User: How can a nanobody grip a site where greasy helical side chains lie between acidic residues and an arginine-bearing loop? The target is DNA-binding protein VNG_2008H.

Target sequence: MSGNPDDDRLEELRQRKKEQLKQQQQGGDAEREAQQQQAQQAEQQKQAMLKQNLTDGARKRLNTIRMSKPEFAEQAEQQVLALAQSGRVQGRIDEDQMKEILRELKPDSQSFNINRR

Starting nanobody: EVQLVESGGGVVQPGGSLRLSCAASGFTISRSNMYWYRQAAGIERELIASIDTGGSTDYVDSVKGRFTISRDNSENTMYLQMNSLRAEDTGLYYCAKELKLESFKFKDEDYPAVVWGQGTLVTVSS

Advisor: It has to cover the hydrophobic surface while satisfying the polar border. Initially, binder L101, F104 and F106 in CDR3 cover a patch including target L83, V89, I93 and I101, while binder K97 pairs with target E104. Numbering is sequential along each chain, without an antibody scheme. All structures and binding effects here are computed predictions rather than measurements. Each candidate is compared with the parent, the best design so far.

User: How would G26->P + F27->Y change the interaction with the target?

Advisor: It likely wouldn't, so the parent stays. In CDR1, proline trades glycine's backbone hydrogen bond with target D108 for packing on target P107. Tyrosine touches target L105 and bonds to its backbone, where phenylalanine has no stable contact. However, binder V2 loses its contacts with target Q75 and L105, so gains and losses may cancel.

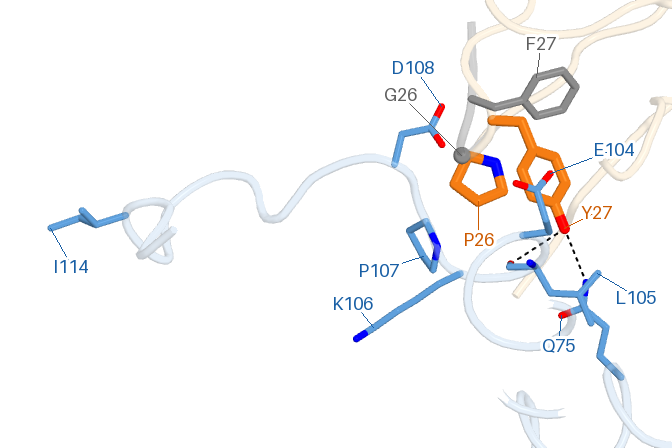
G26->P + F27->Y beside target L105, P107 and D108, with old side chains gray, new ones orange and target residues blue. Dashes in these pictures mark polar contacts in a single prediction; the description keeps to bonds found in a majority of the models.

User: Does T28->Q + F104->Y make this a weaker binder?

Advisor: Yes, it is predicted to be weaker. In the parent, T28 only grazes target S111, whereas F104 nestles among target L83, V89, I93, Q97 and I101. Burying a tyrosine hydroxyl there could be costly, but the candidate has no reliable pose, and neither substitution is tested alone.

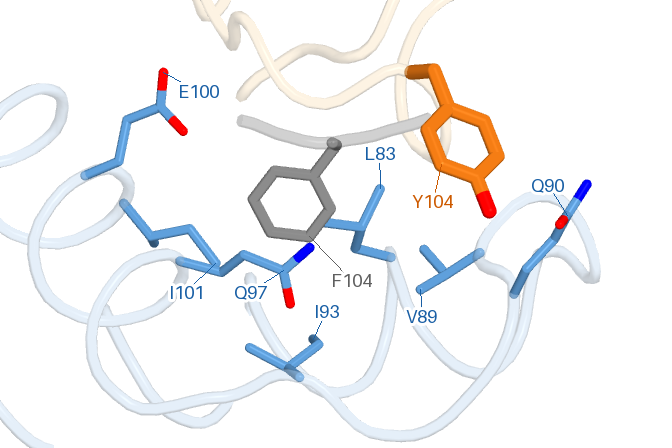
F104->Y overlaid on the parent's pose, among target L83, V89, I93 and I101.

User: Is binding enhanced by L101->I + F106->A?

Advisor: No, predicted binding is diminished. The parent's L101 rests against target E100 and I101, and its F106 against target L83, R88 and V89. The new arrangement is uncertain, but alanine removes an aromatic ring and isoleucine moves a branch toward the backbone, either of which could loosen the fit.

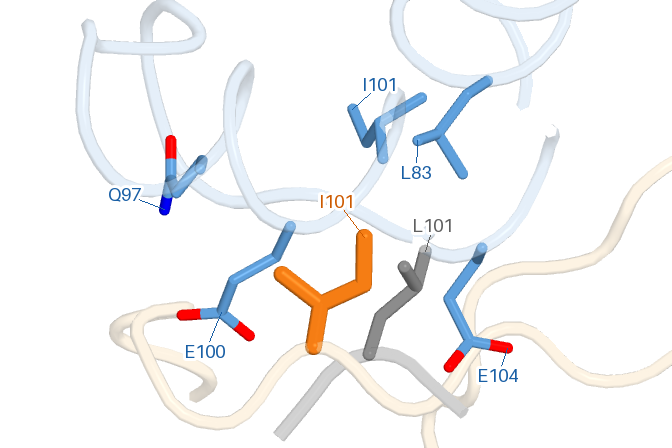
L101->I near target L83, E100 and I101.

User: What would you expect F27->L + L99->R + D108->E + P112->R to do to binding, if anything?

Advisor: I would expect it to weaken greatly. Binder D108 and P112 normally hydrogen-bond through their backbones to target R88, while binder L99 and F27 make little contact. With no dependable pose, I can only infer that the new arginines crowd the interface or that one repels target R88.

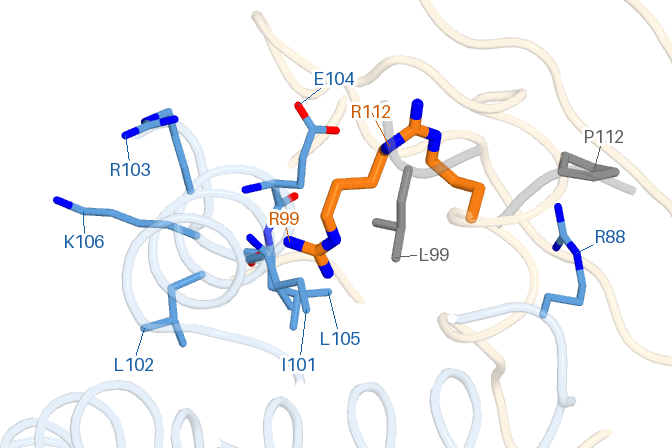
L99->R + P112->R overlaid on the parent's pose, near target R88, E104 and L105.

User: How would F27->V + R31->P + L101->V + Y111->F change the interaction?

Advisor: It is predicted to weaken. The parent's F27 and R31 have no lasting target contacts, but its L101 meets target E100 and I101, and its Y111 meets target R88. Valine may reach less far than leucine, or proline may distort CDR1; the modelled complex is too uncertain to say.

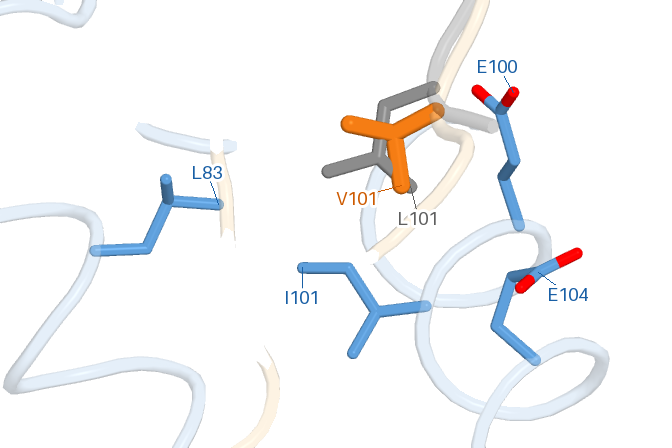
L101->V beside target E100, I101 and E104.

User: Does L101->I + K105->R weaken binding?

Advisor: Yes, the prediction is weaker, with no trustworthy placement. Binder K105 only brushes target R88 and Q90, whereas binder L101 sits against the target helix. Every candidate replacing that leucine so far fares worse, suggesting that its shape matters, although other substitutions always accompany it.

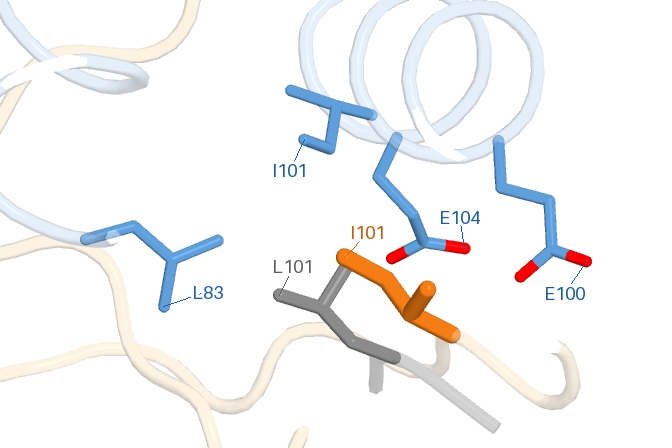
L101->I with target L83, E100, I101 and E104.

User: Is binding enhanced by K100->D + P112->D?

Advisor: No, it is computed to be essentially unaltered, and the starting design remains the parent. Binder position 100 keeps its hydrogen bond to target E104 despite the charge reversal, plausibly because the bond uses its backbone. Binder position 112 loses its bond to target R88, and binder V115 loses its packing. A new salt bridge from binder D108 to target R88, with added packing by binder L99 and L101, may compensate.

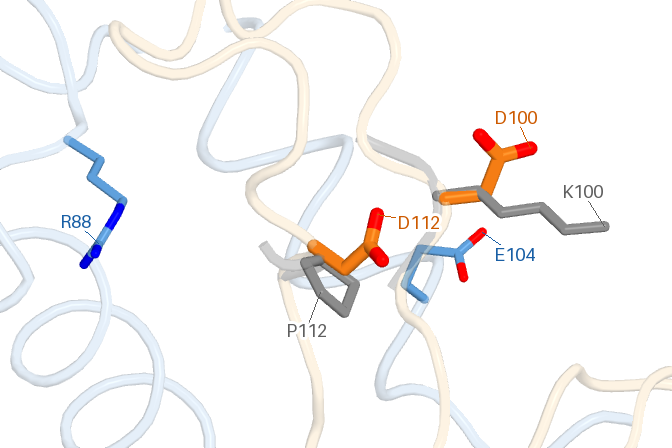
K100->D + P112->D with target R88 and E104.

User: What would you expect from L101->T + F104->S + K105->R + V115->K?

Advisor: Much weaker predicted binding. The parent's L101 and F104 cover the hydrophobic patch, and its V115 lies against target Q79 and L105. No convincing pose emerges, but small polar replacements and a charged lysine would presumably cover those surfaces poorly. The substitution at binder 105 preserves the charge at a marginal contact.

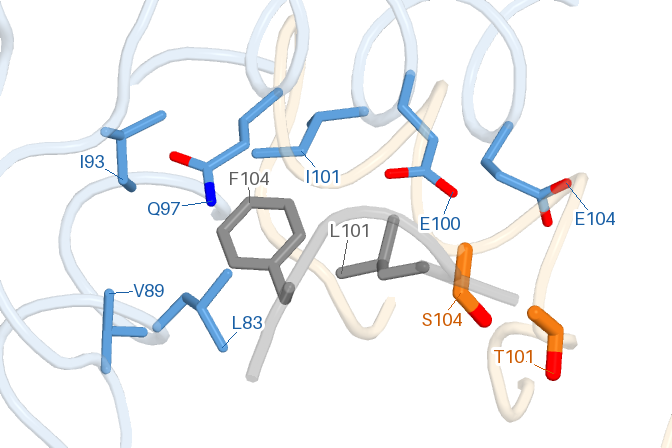
F104->S + L101->T overlaid on the parent's pose, near target L83, V89, I93 and I101.

User: How would S103->K + Y111->F change the interaction?

Advisor: It is predicted to strengthen, making this candidate the parent. Lysine gives up serine's side-chain hydrogen bond to target E100 but lies along target D96 and E100, keeping the backbone bonds to target Q97 and E100. A long, positive side chain plausibly suits this acidic stretch. Binder F111 still packs against target R88 without the earlier backbone bond, and binder F106 and K107 shed some contacts. Neither substitution can take sole credit.

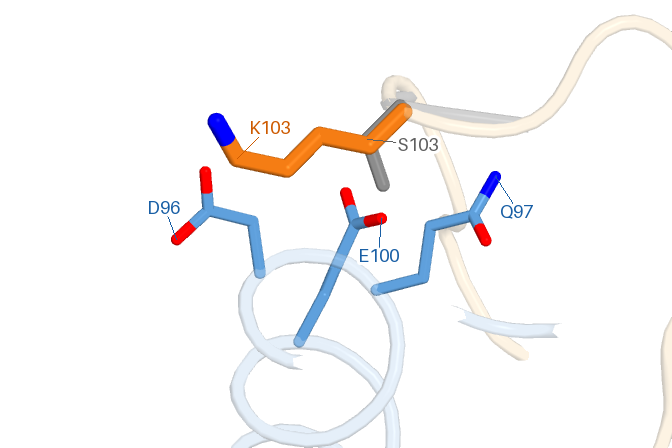
S103->K beside target D96, Q97 and E100.

User: Does E102->P + K107->R make it a weaker binder?

Advisor: No, modelled binding is about unchanged, so neither is kept. Proline removes a negative charge near target E100, replacing a backbone hydrogen bond with packing. Arginine exchanges lysine's contact with target Q90 for packing and a backbone bond with target R88. These contacts don't explain why nothing is gained overall.

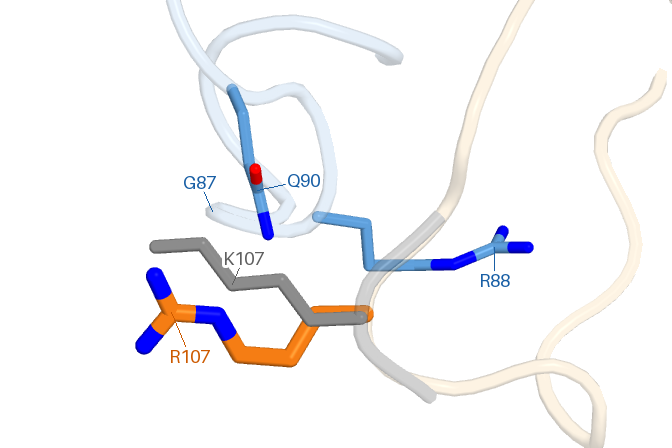
K107->R beside target G87, R88 and Q90.

User: Is binding enhanced by K97->N + V114->L?

Advisor: No, it is predicted to diminish. The shorter, neutral asparagine loses lysine's salt bridge with target E104, and binder K100 loses its backbone bond to that glutamate too. Binder position 114 only skims target Q79 either way. Releasing target E104 is the likelier cause, apparently outweighing new contacts with target G87, R88 and V89.

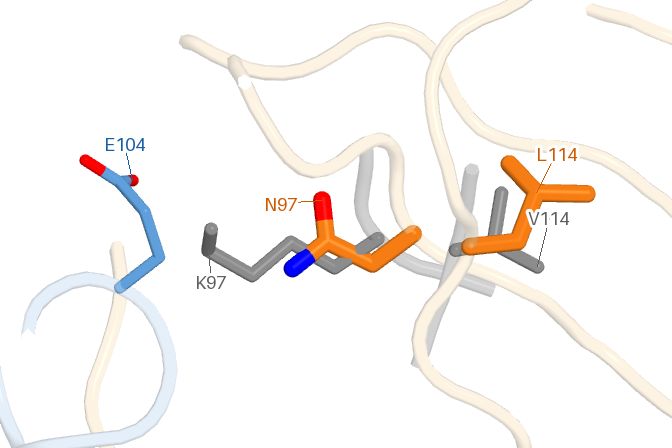
K97->N + V114->L with target E104.

User: What should K107->R + A113->P do to binding strength, if anything?

Advisor: It is expected to strengthen it, and both carry forward. Proline packs against target L83, which alanine hardly reaches, and may also stiffen CDR3. Arginine holds no stable contact in place of lysine's with target Q90, and binder V115 slips off target L105. The contacts point toward proline, though it isn't tested alone.

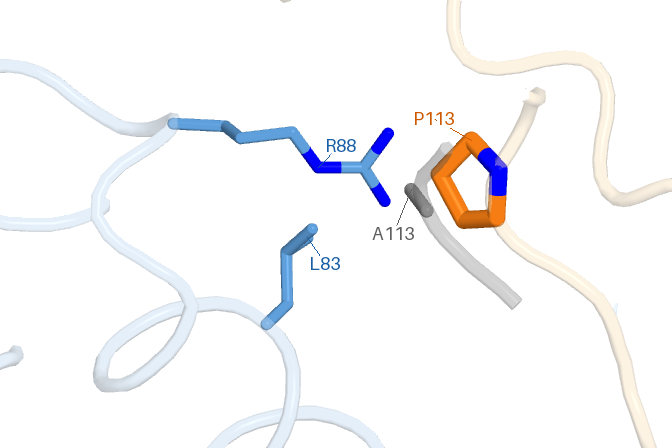
A113->P near target L83 and R88.

User: How would E102->S + P113->A change the interaction?

Advisor: It would weaken it, by this prediction. Serine removes the like-charge pairing with target E100 and adds a hydrogen bond to it, but alanine surrenders proline's packing on target L83. Binder L99 and V114 also lose contact with target Q79. This again suggests a role for proline at binder 113, which the parent retains.

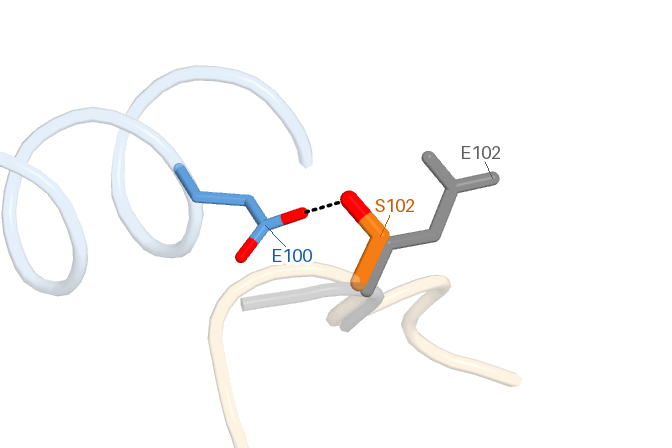
E102->S beside target E100.

User: Does S32->A + T53->S + E102->P + P112->I weaken binding?

Advisor: No, predicted binding is stronger, and this becomes the parent. Binder P102 rests on target E100, replacing a backbone bond and a potentially repulsive charge. Binder R107 gains bonds to the backbone of target G87 and R88, and binder F106 regains target V89, while binder L99, D110 and F111 lose some contacts. The other substituted residues make no steady contact. Since E102->P also appears in a neutral candidate, the gain may depend on its surroundings.

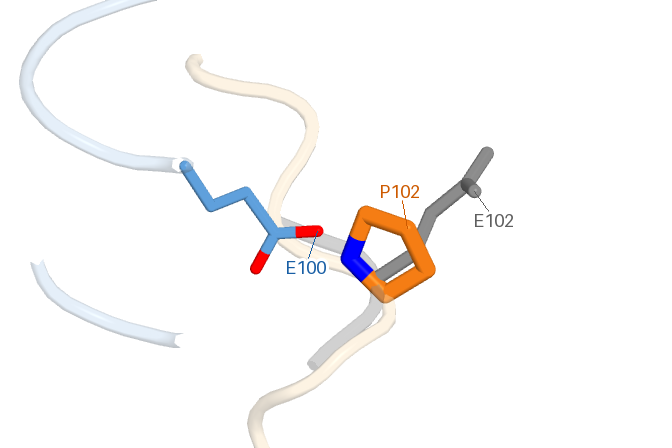
E102->P beside target E100.

User: Is binding enhanced by G26->R + F27->H?

Advisor: No, it is predicted to be essentially unaltered, so the parent stands. Arginine keeps glycine's backbone bond with target D108 and adds packing on target P107. Unlike the nearly detached phenylalanine, histidine engages target L105 and K106. Meanwhile binder K97 loses its salt bridge with target E104, possibly offsetting those additions.

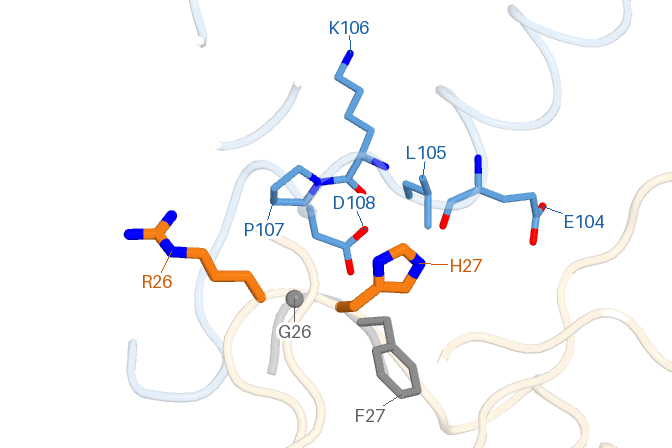
G26->R + F27->H along target L105, K106, P107 and D108.

User: What would you expect E98->H + F111->E to do?

Advisor: I would expect sharply weaker binding. In the parent, E98 scarcely meets target E104, while F111 lies against target L83 and R88. Glutamate might seem a partner for arginine, but it cannot supply the ring's broad nonpolar surface. That explanation is tentative, since the candidate cannot be placed reliably and histidine could contribute.

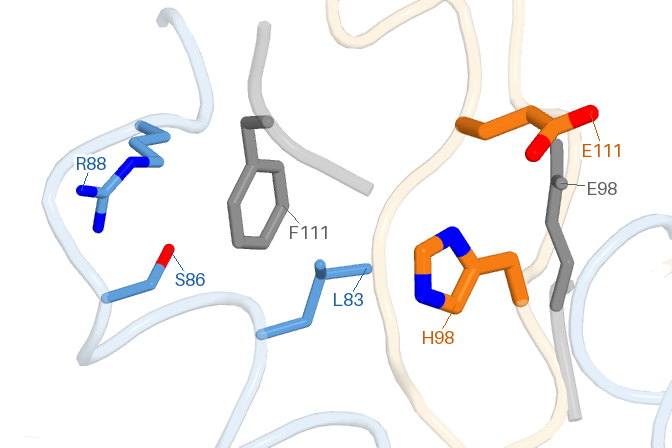
E98->H + F111->E overlaid on the parent's pose, near target L83, S86 and R88.

User: Which design is best overall?

Advisor: The current parent, carrying S32->A + T53->S + E102->P + S103->K + K107->R + Y111->F + P112->I + A113->P. Its predicted binding is far better than the starting design's, with moderate confidence in the interface.

Final sequence: EVQLVESGGGVVQPGGSLRLSCAASGFTISRANMYWYRQAAGIERELIASIDSGGSTDYVDSVKGRFTISRDNSENTMYLQMNSLRAEDTGLYYCAKELKLPKFKFRDEDFIPVVWGQGTLVTVSS

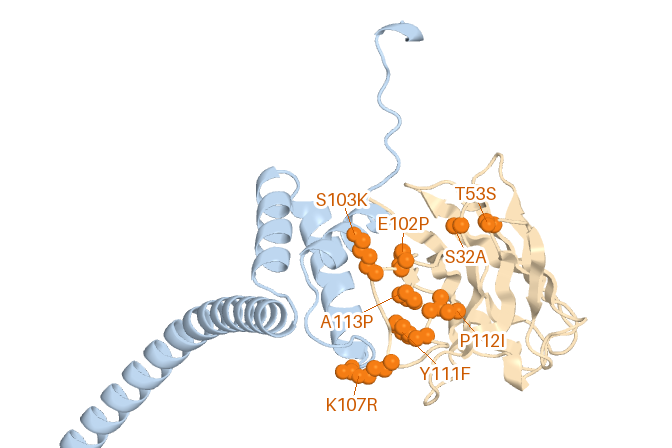
The whole final complex, with the target pale blue, the binder pale orange and side chains differing from the start as orange spheres.

User: What does this target want from a binder?

Advisor: The predictions favor a hydrophobic CDR3 core: leucine at binder 101 and phenylalanines at 104 and 106 over target L83, V89, I93 and I101, with binder F111 and P113 near target L83 and R88. Along the acidic helix, they favor binder K97 opposite target E104, K103 beside target D96 and E100, and, in the final context, proline at binder 102. Backbone hydrogen bonds secure the target loop around R88.

They argue against shrinking or reshaping the core side chains, making them polar, or giving up the salt bridge to target E104, and extra CDR1 contacts bring no clear gain. Because the substitutions come in groups, each preference for a single position remains an inference.